The target is the multidrug resistance-like ATP-binding protein MdlB from *Lysinibacillus sphaericus*, and the binder is a minibinder of 78 residues.

Target sequence: MVSDYSLPYIKLQKKKLISFSIKQKKLNFIVGKNGSGKTTFVNMLNGYIDVPDGVIKIGSRDINSISLECLRMNVRTLYQTPEFVDDEIISFIEDYQELKRNISLQIKELIDRHLYKYENKKFINNLSGGEKQLLCFFEALLSKPKILIIDEGFSNLDSTTTKECLNILNEIKYDTTILIVTHDVSLLNIYESHIINFY

Starting binder sequence: PSVEEMRELLNEAIRLKAKLMAIGEKYEEEHGGKEKVEAFKKQLEEIFEEFAQLDEITEETFREKSGQMEAALKELLQ

Structure prediction before any mutation:
């Protein structure tokens, strides 16, 4: 169980030479060379890779004291190539129409601006890579995770759309812990950000 | 210097690189020169990679590499 669902923070404590924290209320960026361990770290946080005791804390708790089910409910990861359980776009449209009164106006306006890309299509597999990434982001916003990880999850979006998504992340960072893994360094100076380098 | 100090200098270099790349992108929007801007961005990346691979990262080496990045920007803007 995460000790603070509203404002979670994460500490990585078990590297012999390097220790760092993911900050609440800030946009956190992980940067580094390919193969530097960024993806491994992401997969430790979301529960896909086993973590030795004492290496990662979420809030005051060792990650291993938190059930895998709880991690999966509270940590959402947006990958560069997203996978979808349901291939039918109508499922998203129906979910959005039901849930849109429960999200902020900024999120609703973002989704509404892009809905035309989806309304006349049947299957997610027929979407472009950018359309898939954006849909995955919309689903994450509707699910309201405690920790949201963007692991190259905007890489196929144009710069305007990427900035729109970053603006939303900057809005929700007070209620959701945001971690962004990206090669697009242009994002680092748009808002105040916390840099975690893996160099 | 401590590991923490070296990491903070690396972060400052990352921020400077990002800032200068944004200036280059704005230059491209206003003046064109896509190939010239791409070469500039590649030069910034190379300077940063040299800095990131130093055995000892210090304020002195940071100033040297920062100066190289700023000089590359001056060449672009001419």
């Amino acid at each position: 169980m995460v000790s603070d669902y509203s404002l979670p923070y994460i500490k990585l404590q078990k590297k012999k030479l390097i220790s760092f924290s993911i900050k609440q209320k800030k946009l956190n960026f992980i940067v580094g060379k390919n193969g530097s361990g960024k993806t491994t770290f992401v997969n430790m946080l979301n529960g896909y890779i086993d973590v030795p005791d004492g290496v990662i804390k979420i809030g005051s708790r060792d990650i291993n004291s938190i059930s895998l089910e709880c991690l999966r409910m509270n940590v959402r990861t947006l990958y560069q190539t997203p996978e979808f359980v349901d291939d039918e776009i109508i499922s998203f449209i129906e979910d959005y129409q039901e849930l849109k009164r429960n999200i902020s106006l900024q999120i609703k306006e973002l989704i509404d601006r892009h809905l035309y890309k989806y309304e006349n299509k049947k299957f997610i597999n027929n979407l472009s890579g950018g359309e898939k990434q954006l849909l995955c982001f919309f689903e994450a916003l509707l699910s309201k995770p405690k920790i949201l990880i963007i692991d190259e999850g905007f890489s196929n979006l144009d710069s305007t759309t990427t900035k729109e998504c970053l603006n939303i992340l900057n809005e929700i960072k007070y209620d959701t812990t945001i971690l962004i893994v990206t090669h697009d360094v242009s994002l680092l100076n748009i808002y105040e950000s916390h840099i975690i380098n893996f160099y | 210097p401590s590991v923490e100090e070296m990491r903070e200098l690396l972060n400052e270099a990352i921020r400077l690189k990002a800032k200068l790349m944004a200036i280059g992108e704005k230059y491209e929007e206003e003046h064109g020169g896509k190939e010239k801007v791409e070469a500039f961005k590649k030069q910034l990346e190379e300077i940063f990679e040299e800095f990131a691979q130093l055995d000892e990262i210090t304020e002195e080496t940071f100033r040297e590499k920062s100066g190289q990045m700023e000089a590359a920007l001056k060449e672009l803007l001419q």

Every structure and every outcome described here was computed by a structure prediction model, and none has been tested at the bench.

### Lys17Gln

The first substitution, Lys17Gln on helix 1 of the binder, gave a design superior to the starting sequence by the score, and it became the parent sequence. Lys17 had rested against Val185 of the target, and Gln17 did the same. Nearby, binder Arg15 lost a hydrogen bond to target Ser193, and binder Ala18 no longer packed on Val185. The gain may reflect the removal of a positive charge from beside a hydrophobic valine, since the amide is polar but neutral.

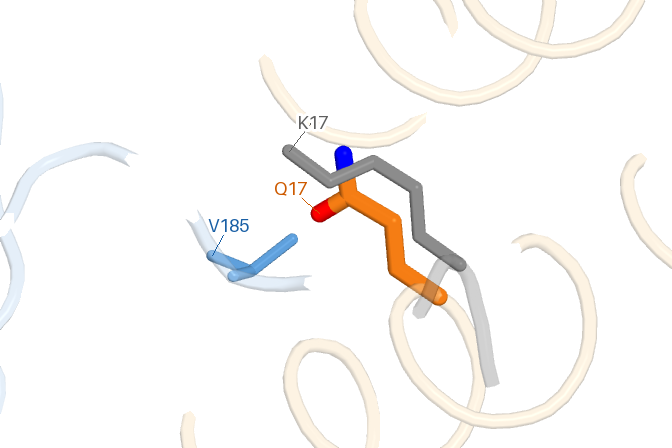
Lys17Gln beside Val185 of the target, with the old side chain in gray, the new one in orange and the target residue in blue. Each close-up shows one of several predicted models, with close polar atoms joined by dashes; the discussion ignores those that don't recur across predictions.

### Arg7Gln

Arg7Gln, also on helix 1, left the predicted affinity about level with that of the parent sequence, and Arg7 was kept. Arg7 packed on target Ile18, and both its backbone and its side chain hydrogen-bonded to target Asn197, the side chain reaching that residue's backbone. Gln7 retained only a hydrogen bond to Asn197. A shorter, neutral side chain that could still hydrogen-bond was perhaps enough here.

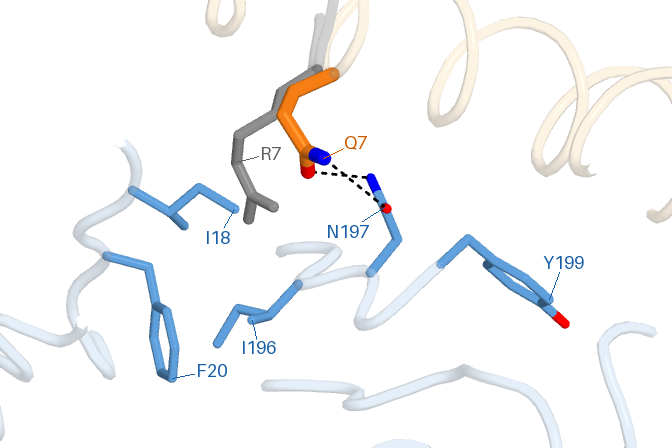
Arg7Gln near Ile18, Phe20, Ile196, Asn197 and Tyr199 of the target.

### Ile14Leu, Ala18Gln and Phe48Met

This design combined Ile14Leu and Ala18Gln on helix 1 with Phe48Met on helix 2. It was expected to be a much weaker binder than the parent sequence and was set aside. In the parent, Ile14 packed on target Val31, Ile195 and Tyr199, Ala18 lightly touched Val185, Leu188 and Asn189, and Phe48 lay against Tyr199. With all three changed, the model could not place the binder reliably, so no new contacts can be described. One possible cause is the bulk and polarity of Gln18 near Val185 and Leu188, but the design does not separate the three substitutions.

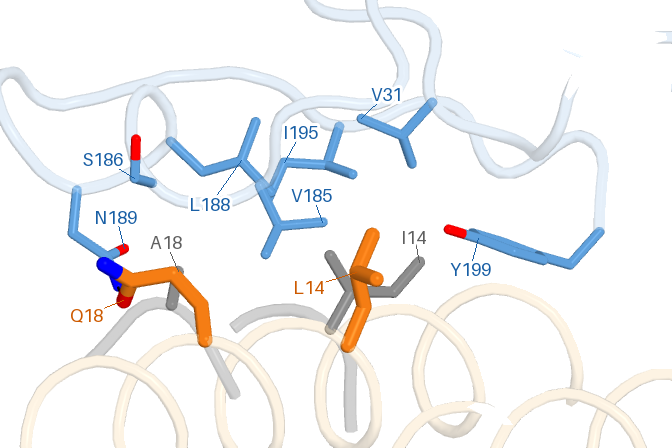
Ile14Leu and Ala18Gln, with Val31, Val185, Ser186, Leu188, Asn189, Ile195 and Tyr199 of the target.

### Ala18Ile

Ala18Ile was tested alone, and the design was predicted to bind far worse than the parent sequence, which kept its alanine. Ala18 made only slight contact with Val185, Leu188 and Asn189 of the target. With isoleucine the predicted placement of the binder became unreliable. Isoleucine is hydrophobic, as are two of those three neighbours, so its size is the likelier problem: the space beside Ala18 may be too small for a branched side chain.

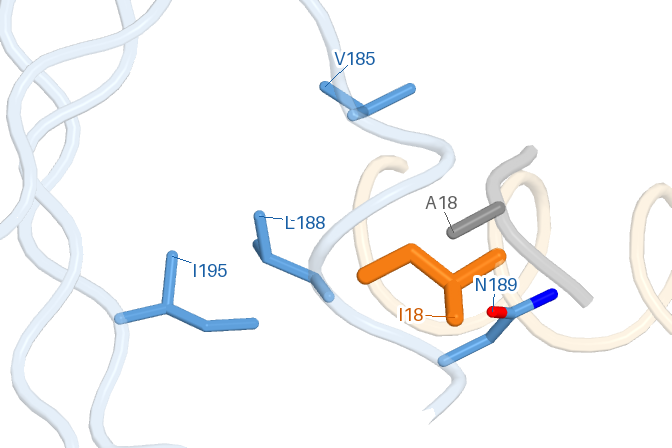
Ala18Ile near Val185, Leu188, Asn189 and Ile195 of the target.

### Ala52Ser

On helix 2, Ala52Ser produced a design that scored on a par with the parent sequence, and the substitution was not carried forward. Ala52 packed on the ring of target Tyr199, and Ser52 kept that contact. The two side chains are nearly the same size, which probably explains why the added hydroxyl made so little difference.

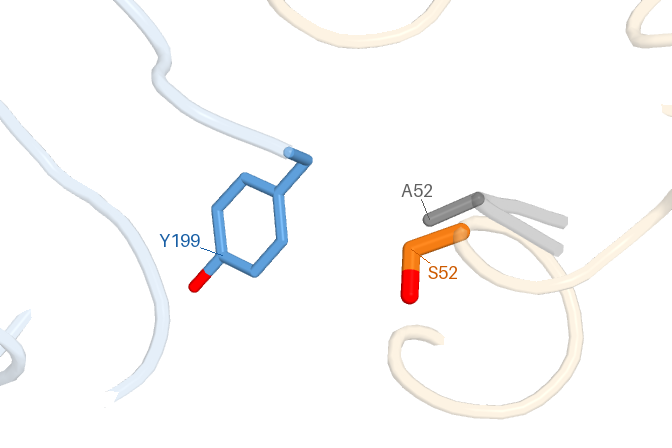
Ala52Ser against Tyr199 of the target.

### Leu10Tyr

Leu10Tyr, on helix 1, made the design inferior to the parent sequence by a large margin, and Leu10 was retained. The leucine had packed on target Asn197. Once tyrosine replaced it, the model gave no dependable position for the binder. A larger aromatic ring with a polar hydroxyl may not fit where the compact leucine did.

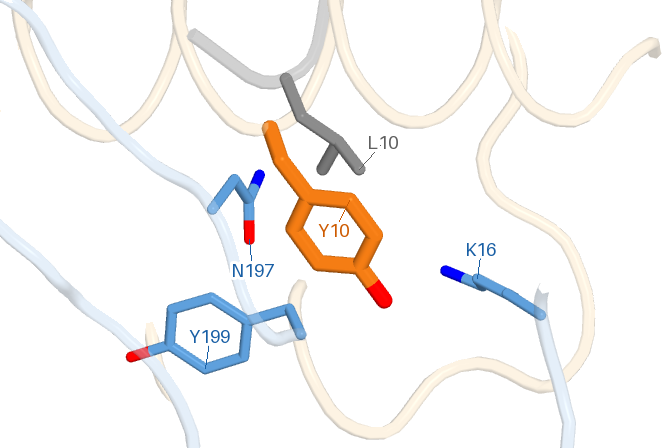
Leu10Tyr near Lys16, Asn197 and Tyr199 of the target.

### Met21His

With Met21His on helix 1, the predicted affinity was essentially unchanged, and the parent sequence stood. Met21 had only grazed target Val185, whereas His21 packed on both Val185 and Ser186, and binder Ala18 settled against Val185 as well. These extra contacts brought no predicted gain, and the contacts alone do not show why.

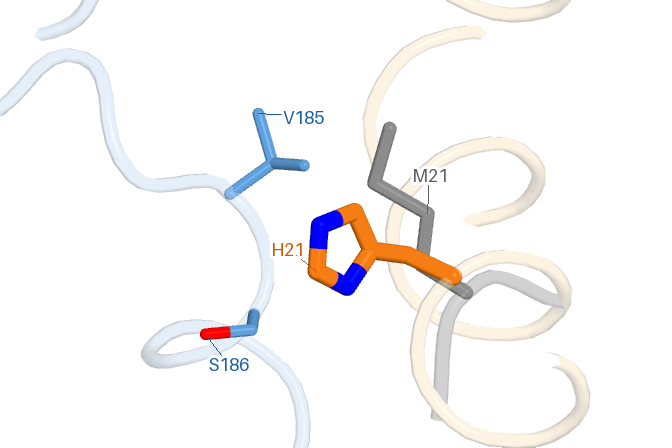
Met21His beside Val185 and Ser186 of the target.

### Ala18Met

Ala18Met returned to the alanine that sat lightly against target Val185, Leu188 and Asn189. The design was expected to bind much more weakly than the parent sequence, so Ala18 stayed. Again no trustworthy placement was obtained. Methionine is unbranched and more flexible than isoleucine, yet it fared no better, which fits the inference that bulk itself is poorly accommodated here.

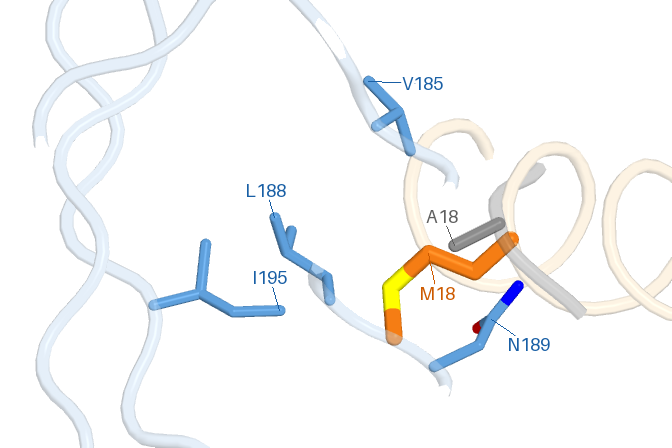
Ala18Met near Val185, Leu188, Asn189 and Ile195 of the target.

### Val3Met, Ile14Val and Phe48Tyr

Val3Met and Ile14Val on helix 1 were combined with Phe48Tyr on helix 2. The design was predicted to bind worse than the parent sequence and was not adopted. Val3 had packed on target Lys16, but Met3 held no steady contact. Val14 gave up Val31 and Tyr199 while keeping Ile195 and adding Val185 and Leu188. Tyr48 exchanged packing on Tyr199 for a hydrogen bond to Asn197. Elsewhere on the binder, Arg7 lost its backbone hydrogen bond to Asn197, Leu10 its packing on Asn197, and Asn11 its hydrogen bond to the backbone of Ile195. These losses may account for the result, but no single substitution can be blamed.

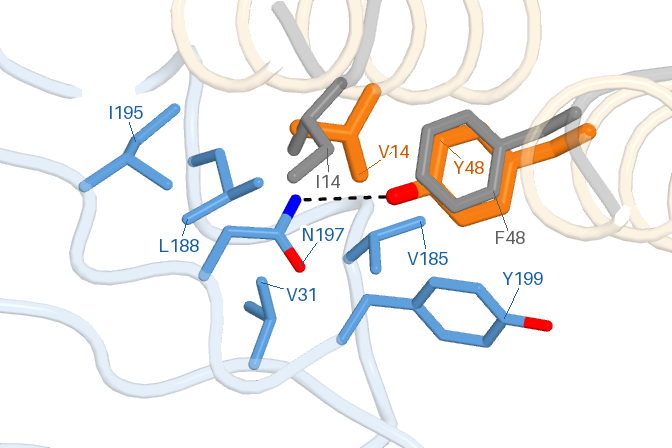
Ile14Val and Phe48Tyr, with Val31, Val185, Leu188, Ile195, Asn197 and Tyr199 of the target.

### Leu10Asp, Ala22Met and Asp55Glu

Here Leu10Asp and Ala22Met on helix 1 were joined by Asp55Glu in a loop. By the score the design was far inferior to the parent sequence, which was left as it was. Leu10 had packed on target Asn197 and Ala22 on target Asn189, while Asp55 had only brushed Lys15. The binder could not be positioned with confidence after the changes. Asp55Glu preserved the charge, so the loss of hydrophobic character at position 10 or the added bulk at position 22 seems the likelier cause, though the two were not separated.

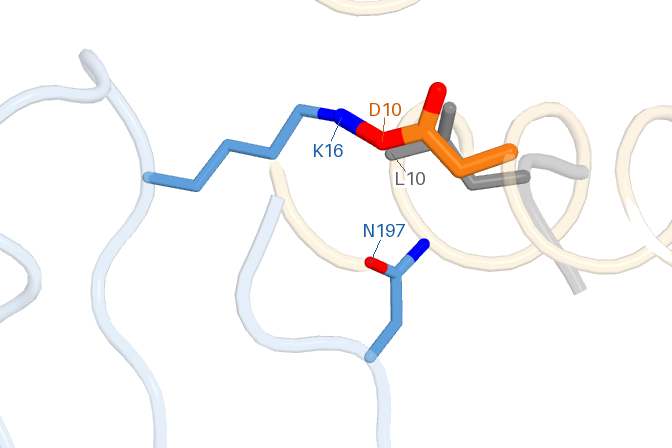
Leu10Asp near Lys16 and Asn197 of the target.

### Val3Glu, Arg7Leu and Gln17Leu

Three helix 1 substitutions, Val3Glu, Arg7Leu and Gln17Leu, were made together, and the predicted affinity was far lower than that of the parent sequence. None was carried forward. Glu3 formed a salt bridge with target Lys16, where Val3 had packed, and Leu17 still packed on Val185, as Gln17 had. Leu7, however, kept only a faint contact with Asn197 in place of Arg7's hydrogen bonds and its packing on Ile18. Binder Ala18 gained packing on Val185, but Asn11 lost its hydrogen bond to the backbone of Ile195. The lost polar contacts may have outweighed the new salt bridge, although the design cannot assign the effect to one position.

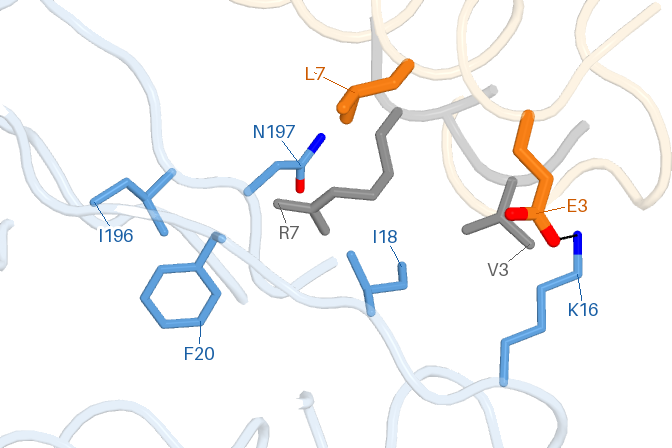
Val3Glu and Arg7Leu near Lys16, Ile18, Phe20, Ile196 and Asn197 of the target.

### Glu49Arg

Glu49Arg reversed a charge on helix 2, and the design was expected to be a far weaker binder than the parent sequence. Glu49 was kept. It lay close to target Lys33 and Tyr199, touching both lightly, whereas the arginine design had no reliable placement. The probable reason is electrostatic: glutamate can attract Lys33, while arginine would repel it.

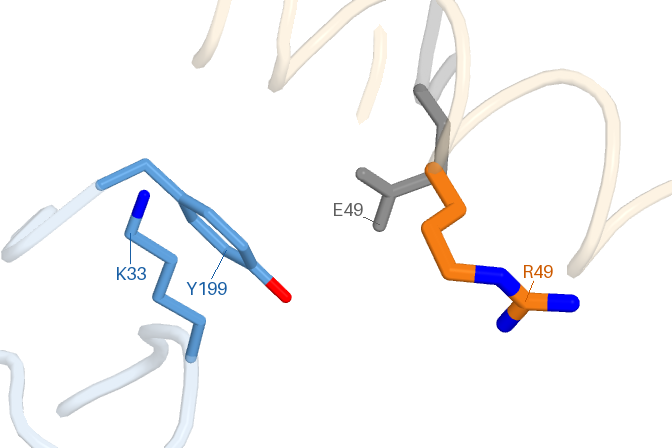
Glu49Arg near Lys33 and Tyr199 of the target.

### Ile14Leu

Ile14Leu, now made alone, gave a design that was predicted to bind better than the parent sequence, and Leu14 was carried forward. Ile14 had packed on target Val31, Ile195 and Tyr199. Leu14 kept Tyr199, gave up the other two and packed on Val185. Binder Ala18 also moved into firmer contact with Val185, Leu188 and Asn189. A hydrophobic side chain of the same size but different shape may have let the helix settle more closely. The poor result of the earlier triple substitution therefore cannot be put down to Leu14 alone.

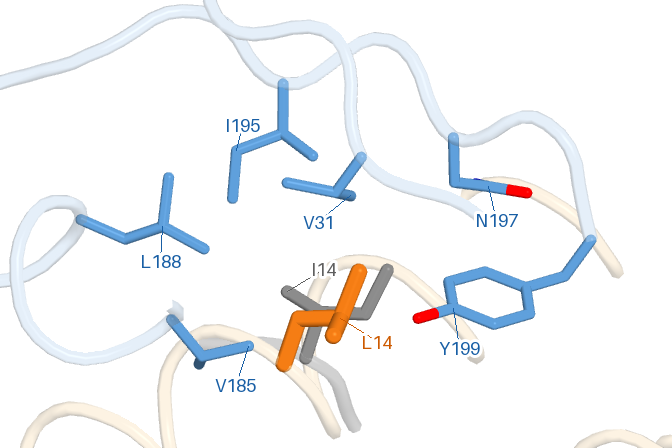
Ile14Leu near Val31, Val185, Leu188, Ile195, Asn197 and Tyr199 of the target.

### Met21Gln

Met21Gln, on helix 1, made the design markedly inferior to the new parent sequence by the score, and Met21 was retained. Met21 packed on target Val185, but Gln21 only skimmed Val185 and Ser186. Binder Arg7 lost its backbone hydrogen bond to Asn197, and Ala18 its packing on Leu188 and Asn189. A polar amide is probably a poorer partner for Val185 than methionine. Histidine, tested earlier on a different parent, had kept its packing there.

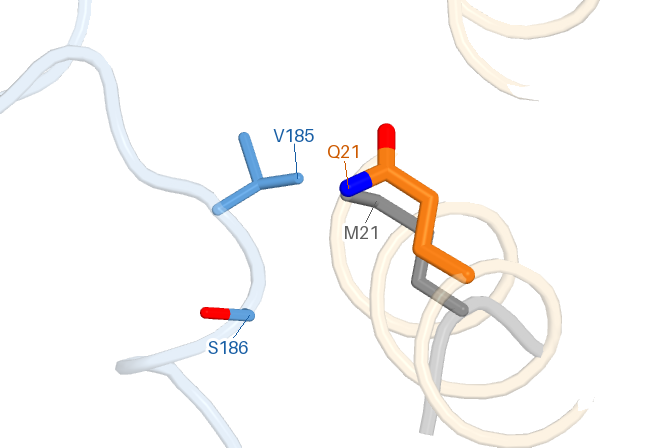
Met21Gln beside Val185 and Ser186 of the target.

### Leu14Met

Leu14Met lowered the predicted affinity greatly, and the parent sequence kept Leu14. Met14 touched more of the target than leucine had, reaching Val31, Val185, Leu188, Asn197 and Tyr199 rather than Val185 and Tyr199 only. Other binder contacts disappeared, however: Val3 on Lys16, the backbone hydrogen bond from Arg7 to Asn197, and the hydrogen bond from Asn11 to the backbone of Ile195. The longer side chain may have gained its contacts at the expense of the rest of the helix.

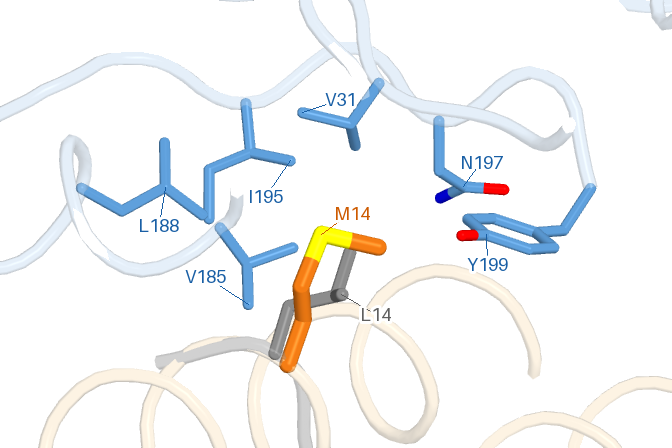
Leu14Met near Val31, Val185, Leu188, Ile195, Asn197 and Tyr199 of the target.

### Leu10Phe

Leu10Phe was predicted to bind much worse than the parent sequence, so the leucine on target Asn197 was kept. The model again failed to settle on a position for the binder. Phenylalanine has no hydroxyl, so the polarity of tyrosine was not needed to cause such a failure, and the size of an aromatic ring is the simpler explanation.

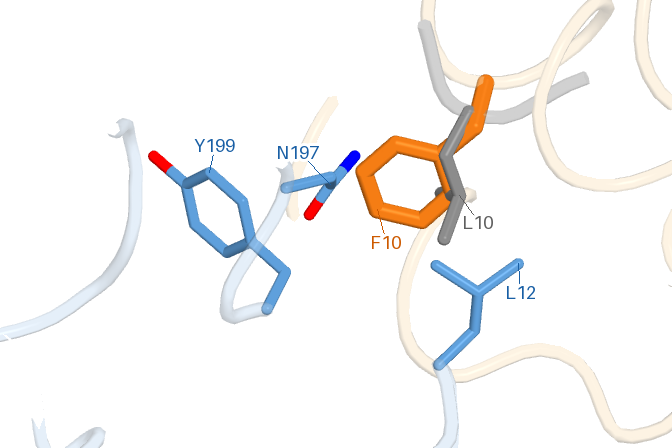
Leu10Phe near Leu12, Asn197 and Tyr199 of the target.

### Met6Gln, Ala22Asn and Gln68Glu

Met6Gln and Ala22Asn on helix 1 were made together with Gln68Glu on helix 3. The design was expected to be a stronger binder than the parent sequence, and all three substitutions were carried forward. Positions 6 and 68 had no steady contact with the target before or after. Ala22 had barely met Asn189, and Asn22 lightly touched Ser186, Asn189 and Ile190. Binder Arg15 gained a hydrogen bond to Ser193, while Leu10 lost its packing on Asn197. These small shifts do not clearly explain the improvement, nor do they show which substitution mattered.

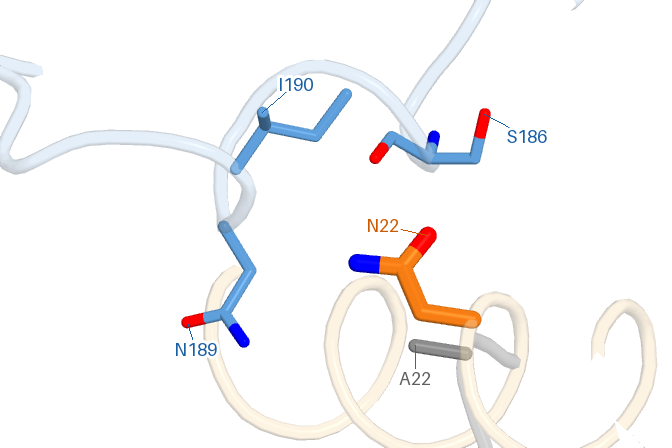
Ala22Asn near Ser186, Asn189 and Ile190 of the target.

### Glu25Lys

Glu25Lys, toward the end of helix 1, gave a design with nearly the same predicted affinity as the parent sequence, and Glu25 was kept. Glu25 formed a salt bridge with target Lys163, and Lys25 instead hydrogen-bonded to Ser186. One polar contact had replaced another, which may be why the reversal of charge cost so little.

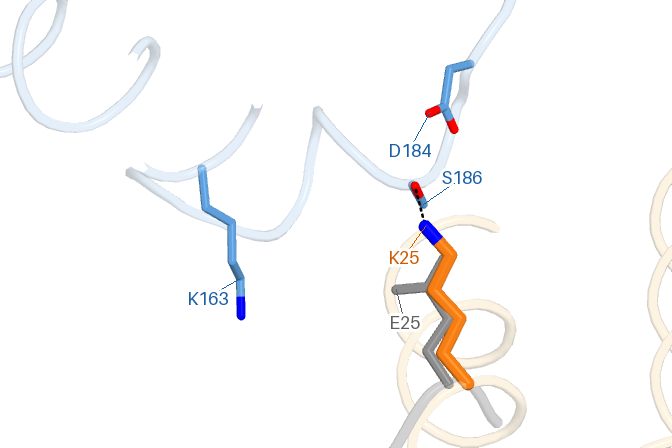
Glu25Lys near Lys163, Asp184 and Ser186 of the target.

### The best design

The best design was the parent sequence that stood after Glu25Lys was set aside. It carried Met6Gln, Ile14Leu, Lys17Gln, Ala22Asn and Gln68Glu, and its predicted affinity was far higher than that of the starting sequence.

Final binder sequence: PSVEEQRELLNEALRLQAKLMNIGEKYEEEHGGKEKVEAFKKQLEEIFEEFAQLDEITEETFREKSGEMEAALKELLQ

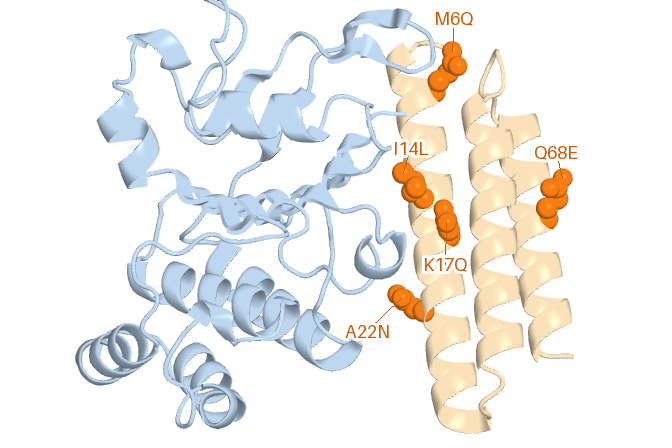
The whole final complex, with the target in pale blue, the binder in pale orange and the side chains that differ from the start shown as orange spheres.

### What this target wants from a binder

The predictions favored a binder whose first helix carried most of the interface, lying against target residues Lys16, Ile18, Val185, Leu188 and Ile195 to Asn197, with helix 2 adding contacts to Lys33 and Tyr199.

Position 18 needed a small side chain: alanine was kept, and isoleucine and methionine each failed alone. Position 10 favored leucine over the larger aromatics, and aspartate also did badly there, though in company. At position 14 leucine was preferred to isoleucine, and methionine was much worse despite touching more of the target. Position 21, facing Val185, suited methionine. Histidine was tolerated in an earlier parent, but glutamine was not tolerated in a later one.

Polar and charged positions had their own demands. Position 17 favored neutral glutamine over lysine, while leucine there was tried only in a failed combination. Position 7 accepted arginine or glutamine, both able to hydrogen-bond to Asn197. Position 49 called for an acidic residue opposite Lys33, and position 25 was indifferent to the sign of its charge. Position 52 accepted alanine or serine beneath Tyr199. Asn11 and Arg15 were never varied, but their hydrogen bonds to the Ile195 backbone and to Ser193 recur in the final interface.

The predictions advised against bulk at position 18, aromatic rings at position 10 and positive charge at position 49. Preferences at positions 3, 22 and 48 remain uncertain, because those residues were changed only alongside others.